# Designing a minibinder against PraB

The target is PraB, a protein activator of alkane oxidation from Lysobacter.

Target sequence: MLKLKHSLLALVSVAALCGATSASADQFEIYDGTNWIKNGVVSFLGPTSATYLGNTVPCDANFTVTLTNGVGAVTGAAFTGSSTCNGITVSASPSNPWPMTPSHYTGPNPPFTGAPTLTTTIWGVAISNVRIYLPPPLNVYCPSSTGTASINGALDSTWPSNMFVFKGALGACAVQTRAGGALRSTVPVRVVP

Starting binder sequence: NEDAEDEAFEDENFKAFLLRILKRLKKYMKKMKKNGDDDEEYEEFKEQLKYFERMLKDYEKKQ

The two are predicted to dock like this:
């Protein structure tokens, strides 16, 4: 018991305590051309938008997702498509990741109005610890300069469809994949129970 | 949303953008106060209000 605090934090700070309640967590895998692996990096690319008080910034996003022993997290992002997009920054980094938590998907298909219809293998994915910055003239942190929020998305792991779509609020901001579009992974991605 | 969002940064649309965002920001802040939202969050929006008010003042000076 005396070492429980340090041992559990050391052993569990990665995944075991927070991600492994009483059941084994569902795990992400990516395909490297030969094997499904649980350690690696994959990009998700596609059309997104952020809206602040009715002002919409459409961008092309590139999210960097890192898998560590089957645990996925967003560890970086870049946005293009306009000078405003180029100035968007995110809190996600290797030392401050946005955890991705998969779950059984029970929502509608398409997941929201304007999303594409997903195919057969759909997982819910919650992304937590999210904060973004929209540059001048908006000059706003979403959800706030000190807070974070969660975004729920839907992952279609069927290759080559491999779509991820999201729509959610970050305080006074709204973020989503744009109508008719999705993020698509650069290699096959799946979730295994 | 409407066409004005796509053109918020052009000169003629920029003043309209500032006036529109100031109006919407004040409305959002009123809702926050009515709902009893966090004082820290409200203070952050007050700084946003000051930011857009200064930007409008600076824009009008350059005209």

All structures and effects described here come from computational prediction and assessment of the interface, not from measurement.

## The binder's helices and target L53

Round 1 tested L25Y in the binder's first helix, where leucine rested against target L53. The mutation was predicted to destabilize the complex severely, and no reliable binding pose emerged. Tyrosine is longer and more polar than leucine, and probably fitted this small hydrophobic contact poorly.

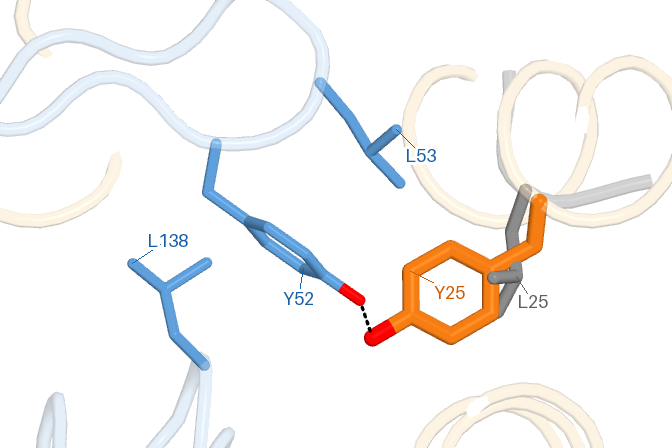
L25Y near target Y52, L53 and L138, with the old side chain in gray, the new one in orange and target residues in blue. Each close-up shows one of several predicted models, with close polar atoms joined by dashes; the text follows the consensus of the predictions, so the two can differ.

Round 2 introduced D39G in the second helix, at an aspartate with no stable target contact. The change was predicted to be neutral. Glycine made no contact either, which probably explains the indifference.

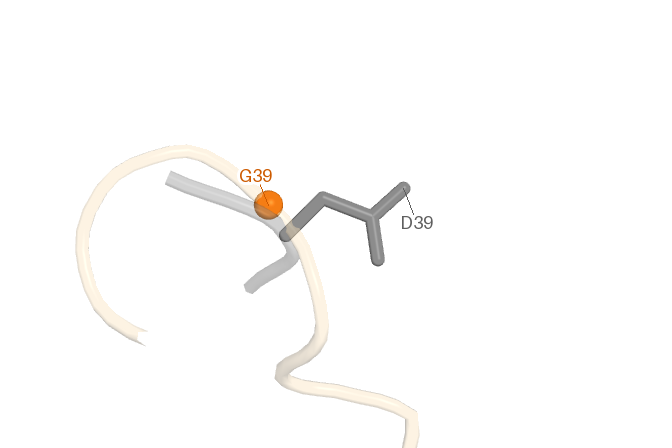
D39G, with no target residue close enough to be drawn.

Round 3 combined I21V, R24F and L25S. All three original residues touched target L53; I21 also met target Y52, and R24 hydrogen-bonded to the L53 backbone. The modelled interface deteriorated sharply, leaving no dependable pose. Stripping nonpolar surface and a hydrogen-bond donor from one patch may have been too much, although no single mutation could be blamed.

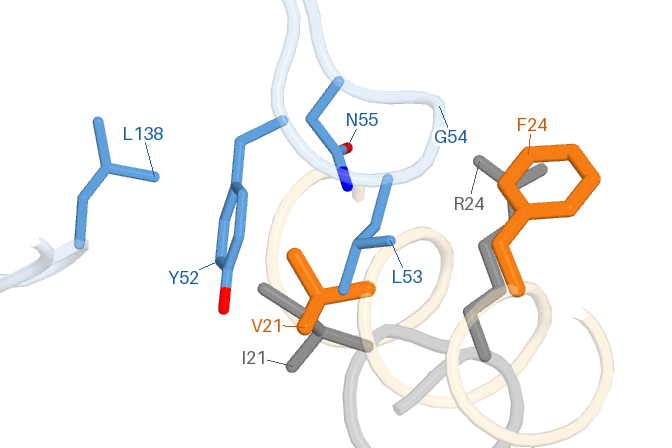
I21V and R24F near target Y52, L53, G54, N55 and L138.

## The second helix and the target's 136–145 segment

In round 4, E44L replaced a binder glutamate that lay against target S144 and S145 and hydrogen-bonded to both the side chain and backbone of S145. Predicted affinity decreased greatly, and the binder could not be placed with confidence. Leucine cannot accept hydrogen bonds, so it presumably left this polar loop without a partner.

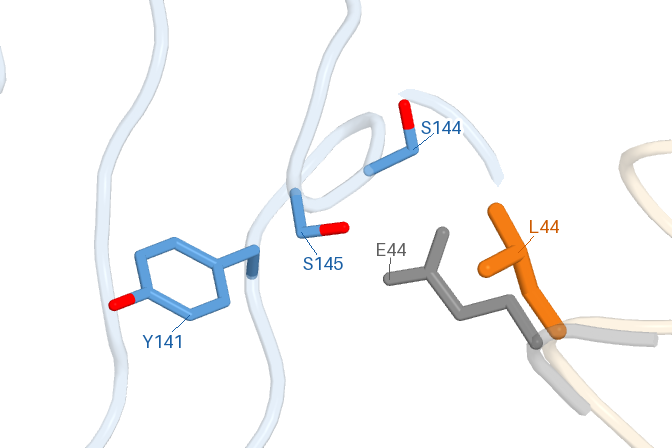
E44L near target Y141, S144 and S145.

Round 5 brought together N1D, F52M and M55W. Binder N1 had no steady contact, F52 lay against target Y52 and L138, and M55 touched target P137. The set was predicted to be strongly deleterious, and the pose became uncertain. Loss of the phenyl ring or crowding by tryptophan could have been responsible, but these effects were not separated.

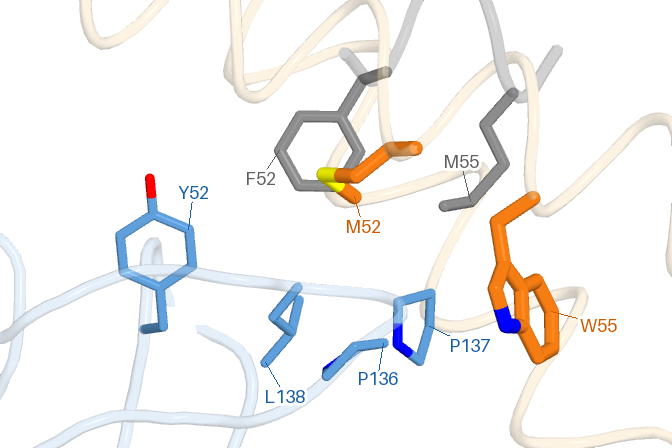
F52M and M55W near target Y52, P136, P137 and L138.

Round 6 altered the binder's aromatic residues with F9Y, Y28M and Y51M. F9 had touched target P137, and Y28 had touched L53 and A172. Y51 had covered P137 and N139 while hydrogen-bonding to the P137 backbone. The modelled interaction became far weaker, with no credible pose. Flexible methionines may have been poor substitutes for flat rings, though F9Y could also have contributed.

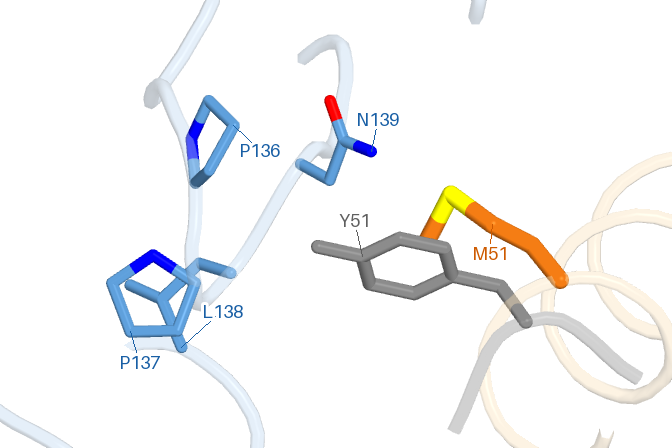
Y51M near target P136, P137, L138 and N139.

Round 7 paired Y28M with E44S and Y51R, changing the binder residues that met target L53 and A172, S144 and S145, and P137 and N139, respectively. Again the complex was predicted to be greatly destabilized, and its geometry was unresolved. Serine has much less reach than glutamate, and arginine brings charge to a proline contact, so several causes were plausible.

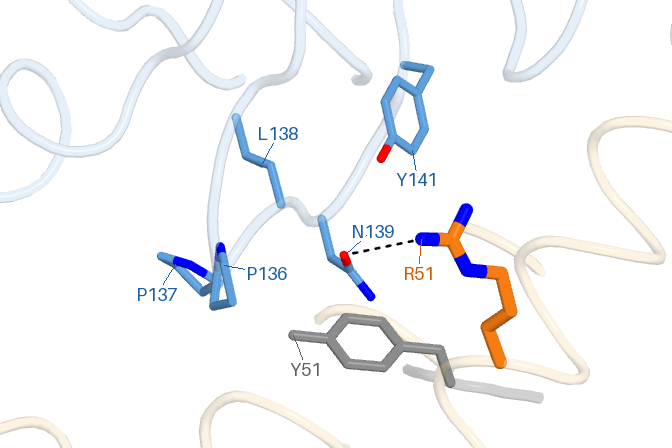
Y51R near target P136, P137, L138, N139 and Y141.

Round 8 tested Y51I alone, replacing the binder tyrosine that lay over target P137 and N139. A large decrease in predicted affinity followed, with no trustworthy pose. Aromatic rings stack well against proline, and isoleucine offers neither a ring nor a hydroxyl. A need for tyrosine's shape would also fit the methionine and arginine variants.

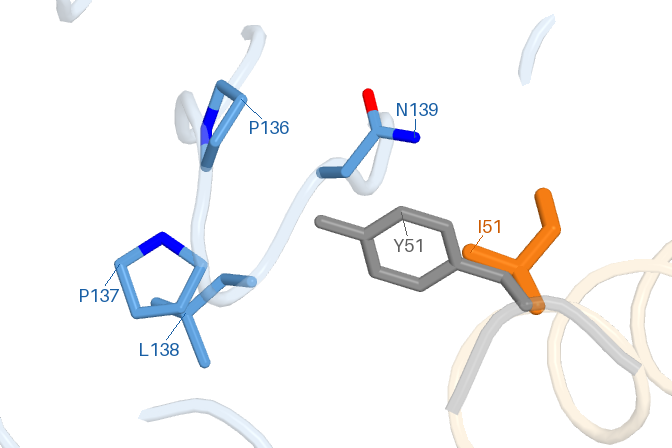
Y51I near target P136, P137, L138 and N139.

In round 9, E41L replaced a binder glutamate that had no persistent target contact. The modelled interface improved, and this design became the running best, carrying L41 into later rounds. The leucine only grazed target S144, too little to explain the gain. Removing a charge from an acidic stretch of helix may have helped.

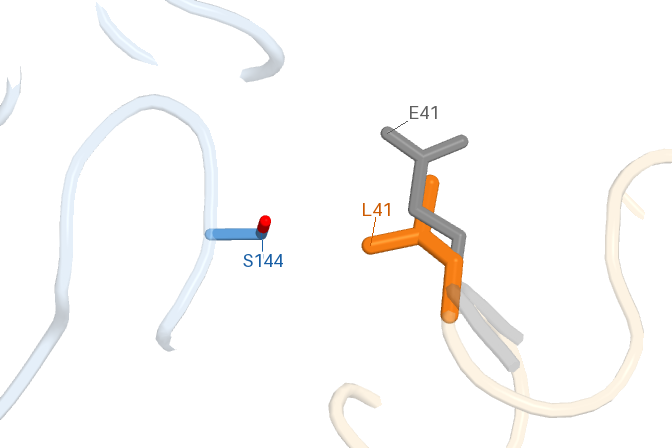
E41L near target S144.

Round 10 tested F52H, at the binder phenylalanine nestled against target Y52 and L138. The mutation was predicted to be strongly deleterious. Histidine still touched L138 and hydrogen-bonded to its backbone, but contact with target Y52 disappeared, and binder Y51 lost both its packing and its hydrogen bond with P137. The new polar bond apparently did not repay the disrupted hydrophobic packing.

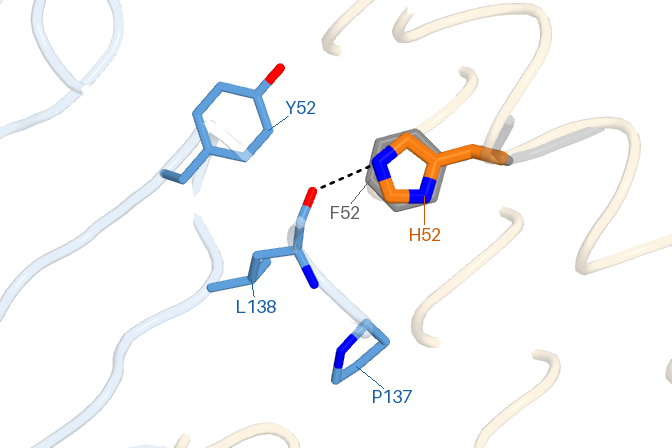
F52H near target Y52, P137 and L138.

## The binder's N-terminal loop and its surroundings

Round 11 introduced E7I, at a binder residue whose backbone hydrogen-bonded to the backbone of target G54 and T56. Predicted affinity was essentially unchanged, and the mutation was not kept. I7 had no steady contact, suggesting that those bonds contributed little.

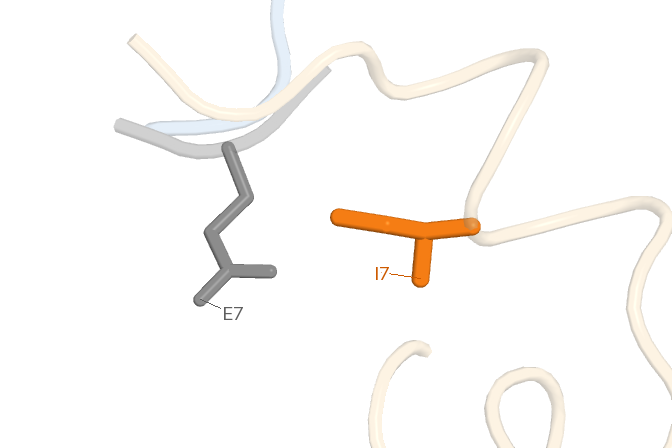
E7I, with the old binder laid onto the new pose and no target residue close enough to be drawn.

Round 12 combined E7I, D39G and F52H. In the running best, E7 bonded to target G54 and T56, D39 made no contact, and F52 met target Y52 and L138. The modelled interaction got weaker. I7 retained the backbone bonds this time, and G39 remained free. H52 exchanged hydrophobic packing for a hydrogen bond to the target P137 backbone, while binder Y51 lost its own bond there. F52H was the likely cause, since the other mutations had each been neutral alone.

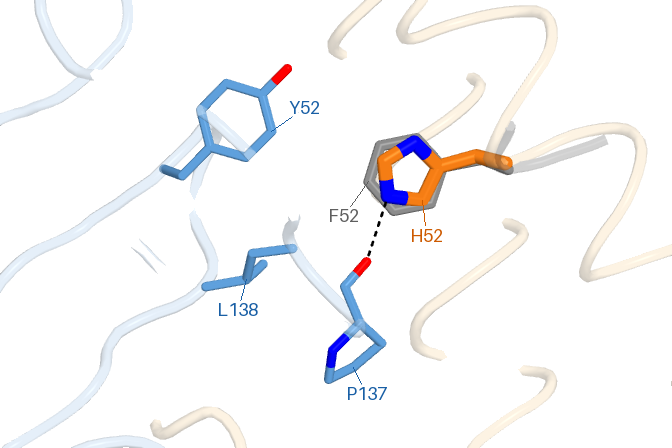
F52H near target Y52, P137 and L138.

Round 13 made E5L, E10M and F14G. Binder E5 had no stable contact, E10 brushed target S83 and T84, and F14 touched target P137. Together they were predicted to be neutral and were not retained. The pose shifted: L5 met P137 and L138 and hydrogen-bonded through its backbone to T84, M10 reached P137, and G14 made no contact. The new hydrophobic side chains may have compensated for the missing ring.

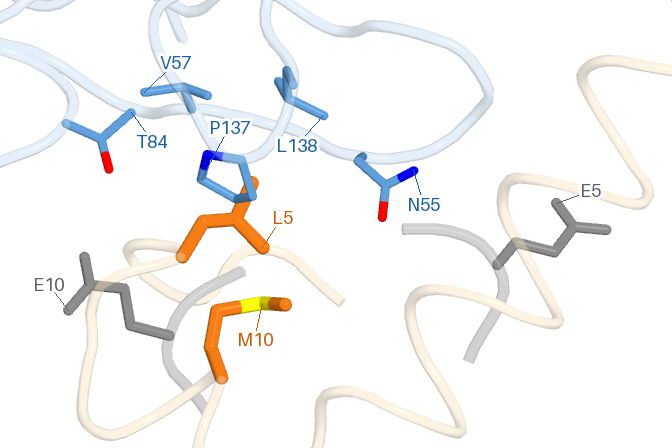
E5L and E10M near target N55, V57, T84, P137 and L138, with the old binder laid onto the new pose.

## Contacts around target Y52, N55 and S145

Round 14 combined D6E, I21S and Q48N. Binder D6 had skimmed target T51, G54 and T56, while I21 lay against target Y52 and L53. Q48 had touched V140 and hydrogen-bonded to Y52 and the N139 backbone. The combination was predicted to stabilize the complex, and it became the running best.

E6 only brushed T56, but S21 formed a hydrogen bond to target N55. N48 kept the bonds to Y52 and N139, added one to the L138 backbone, and rested against Y52. Elsewhere, binder F9 gained target N55 and V57, binder F52 gained L53, and binder Y28 lost L53. Shorter polar side chains may have let the helices settle differently while satisfying target polar groups, but the credit belonged to the set.

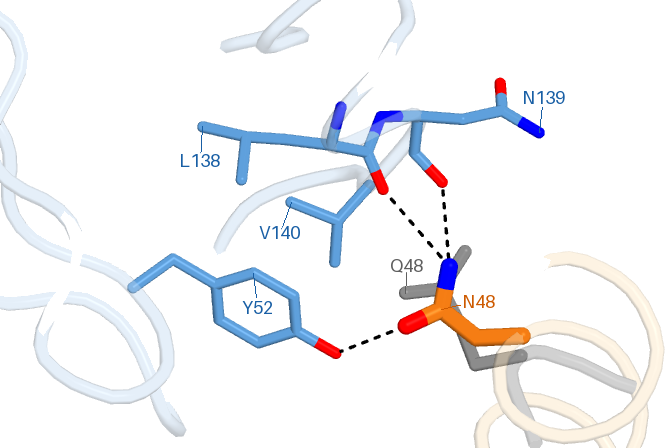
Q48N near target Y52, L138, N139 and V140.

Round 15 tested A8D, the reversion S21I, and F52H. Binder A8 had no steady contact, S21 bonded to target N55, and F52 now met target Y52 and L53. Predicted affinity decreased. D8 stayed free, I21 touched Y52 instead of bonding to N55, and H52 touched L138 and bonded to the P137 backbone. The binder also lost contacts from F9 to N55, R24 to G54, and Y51 to P137. Because histidine had already been unfavorable, this round could not establish the value of S21.

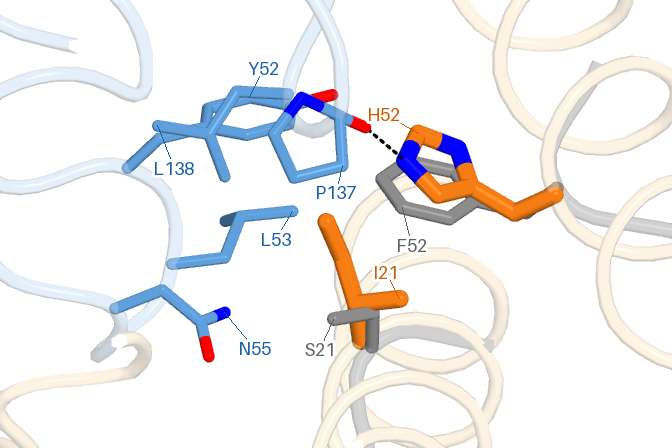
F52H and S21I near target Y52, L53, N55, P137 and L138.

In round 16, F9I replaced a binder ring that touched target N55, V57, T84 and P137. The modelled interaction was about as strong as before, and F9 was retained. The pose shifted, I9 made no steady contact, and binder E10 lost its hydrogen bond to T84. The contacts did not explain why these losses cost so little.

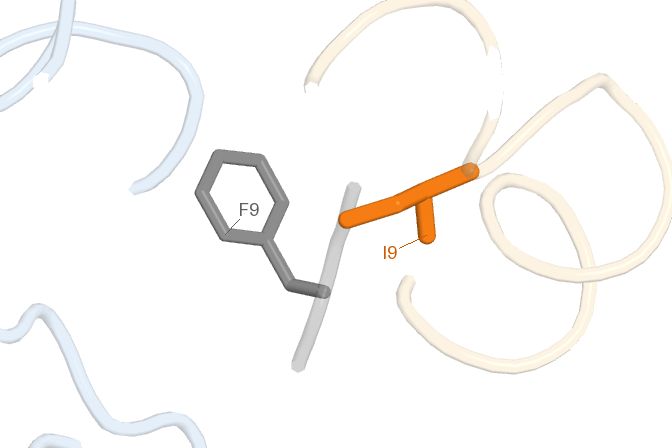
F9I, with the old binder laid onto the new pose and no target residue close enough to be drawn.

Round 17 introduced E12L, E44D and K57R. Of these binder residues, only E44 had engaged the target, at S144 and S145. The modelled interface deteriorated. L12 and R57 made no steady contacts, while D44 kept the hydrogen bonds to S145 but no longer touched S144. Binder E40 gained a bond to target T146, but binder R24 lost G54 and binder F52 lost target Y52. The shorter acid may have pulled the helix out of position, although its effect was not isolated.

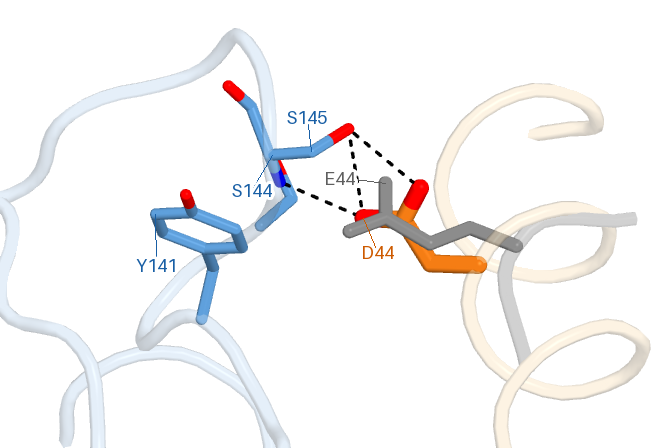
E44D near target Y141, S144 and S145.

## What PraB wants from a binder

The best design overall came from round 14 and carried D6E, I21S, E41L and Q48N. Its interface was confidently modelled, and its predicted affinity was far higher than that of the starting binder.

Final binder sequence: NEDAEEEAFEDENFKAFLLRSLKRLKKYMKKMKKNGDDDELYEEFKENLKYFERMLKDYEKKQ

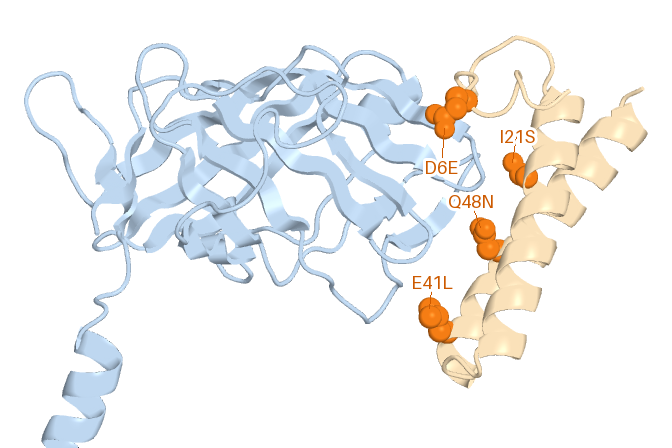
The whole final complex, with the target in pale blue, the binder in pale orange and side chains that differ from the start as orange spheres.

The predictions favor a hydrophobic center over target Y52, L53, P137 and L138. Its best-supported binder residues are leucine at 25, tyrosine at 51 and phenylalanine at 52. Binder F17, Y28, F45 and M55 extend this surface, though none was tested alone.

Around that center, the predictions favor polar side chains of suitable length: glutamate at binder position 44 for target S144 and S145 and, as part of a combined change, serine at 21 for target N55 and asparagine at 48 for target Y52 and the L138–N139 backbone. Leucine is preferred to glutamate at binder position 41, while the N-terminal loop appears fairly tolerant despite its contacts.

The changes to avoid, by these predictions, are enlarging binder L25 to tyrosine, making position 44 nonpolar, removing the ring at 51, and trading the hydrophobic packing of F52 for a histidine hydrogen bond.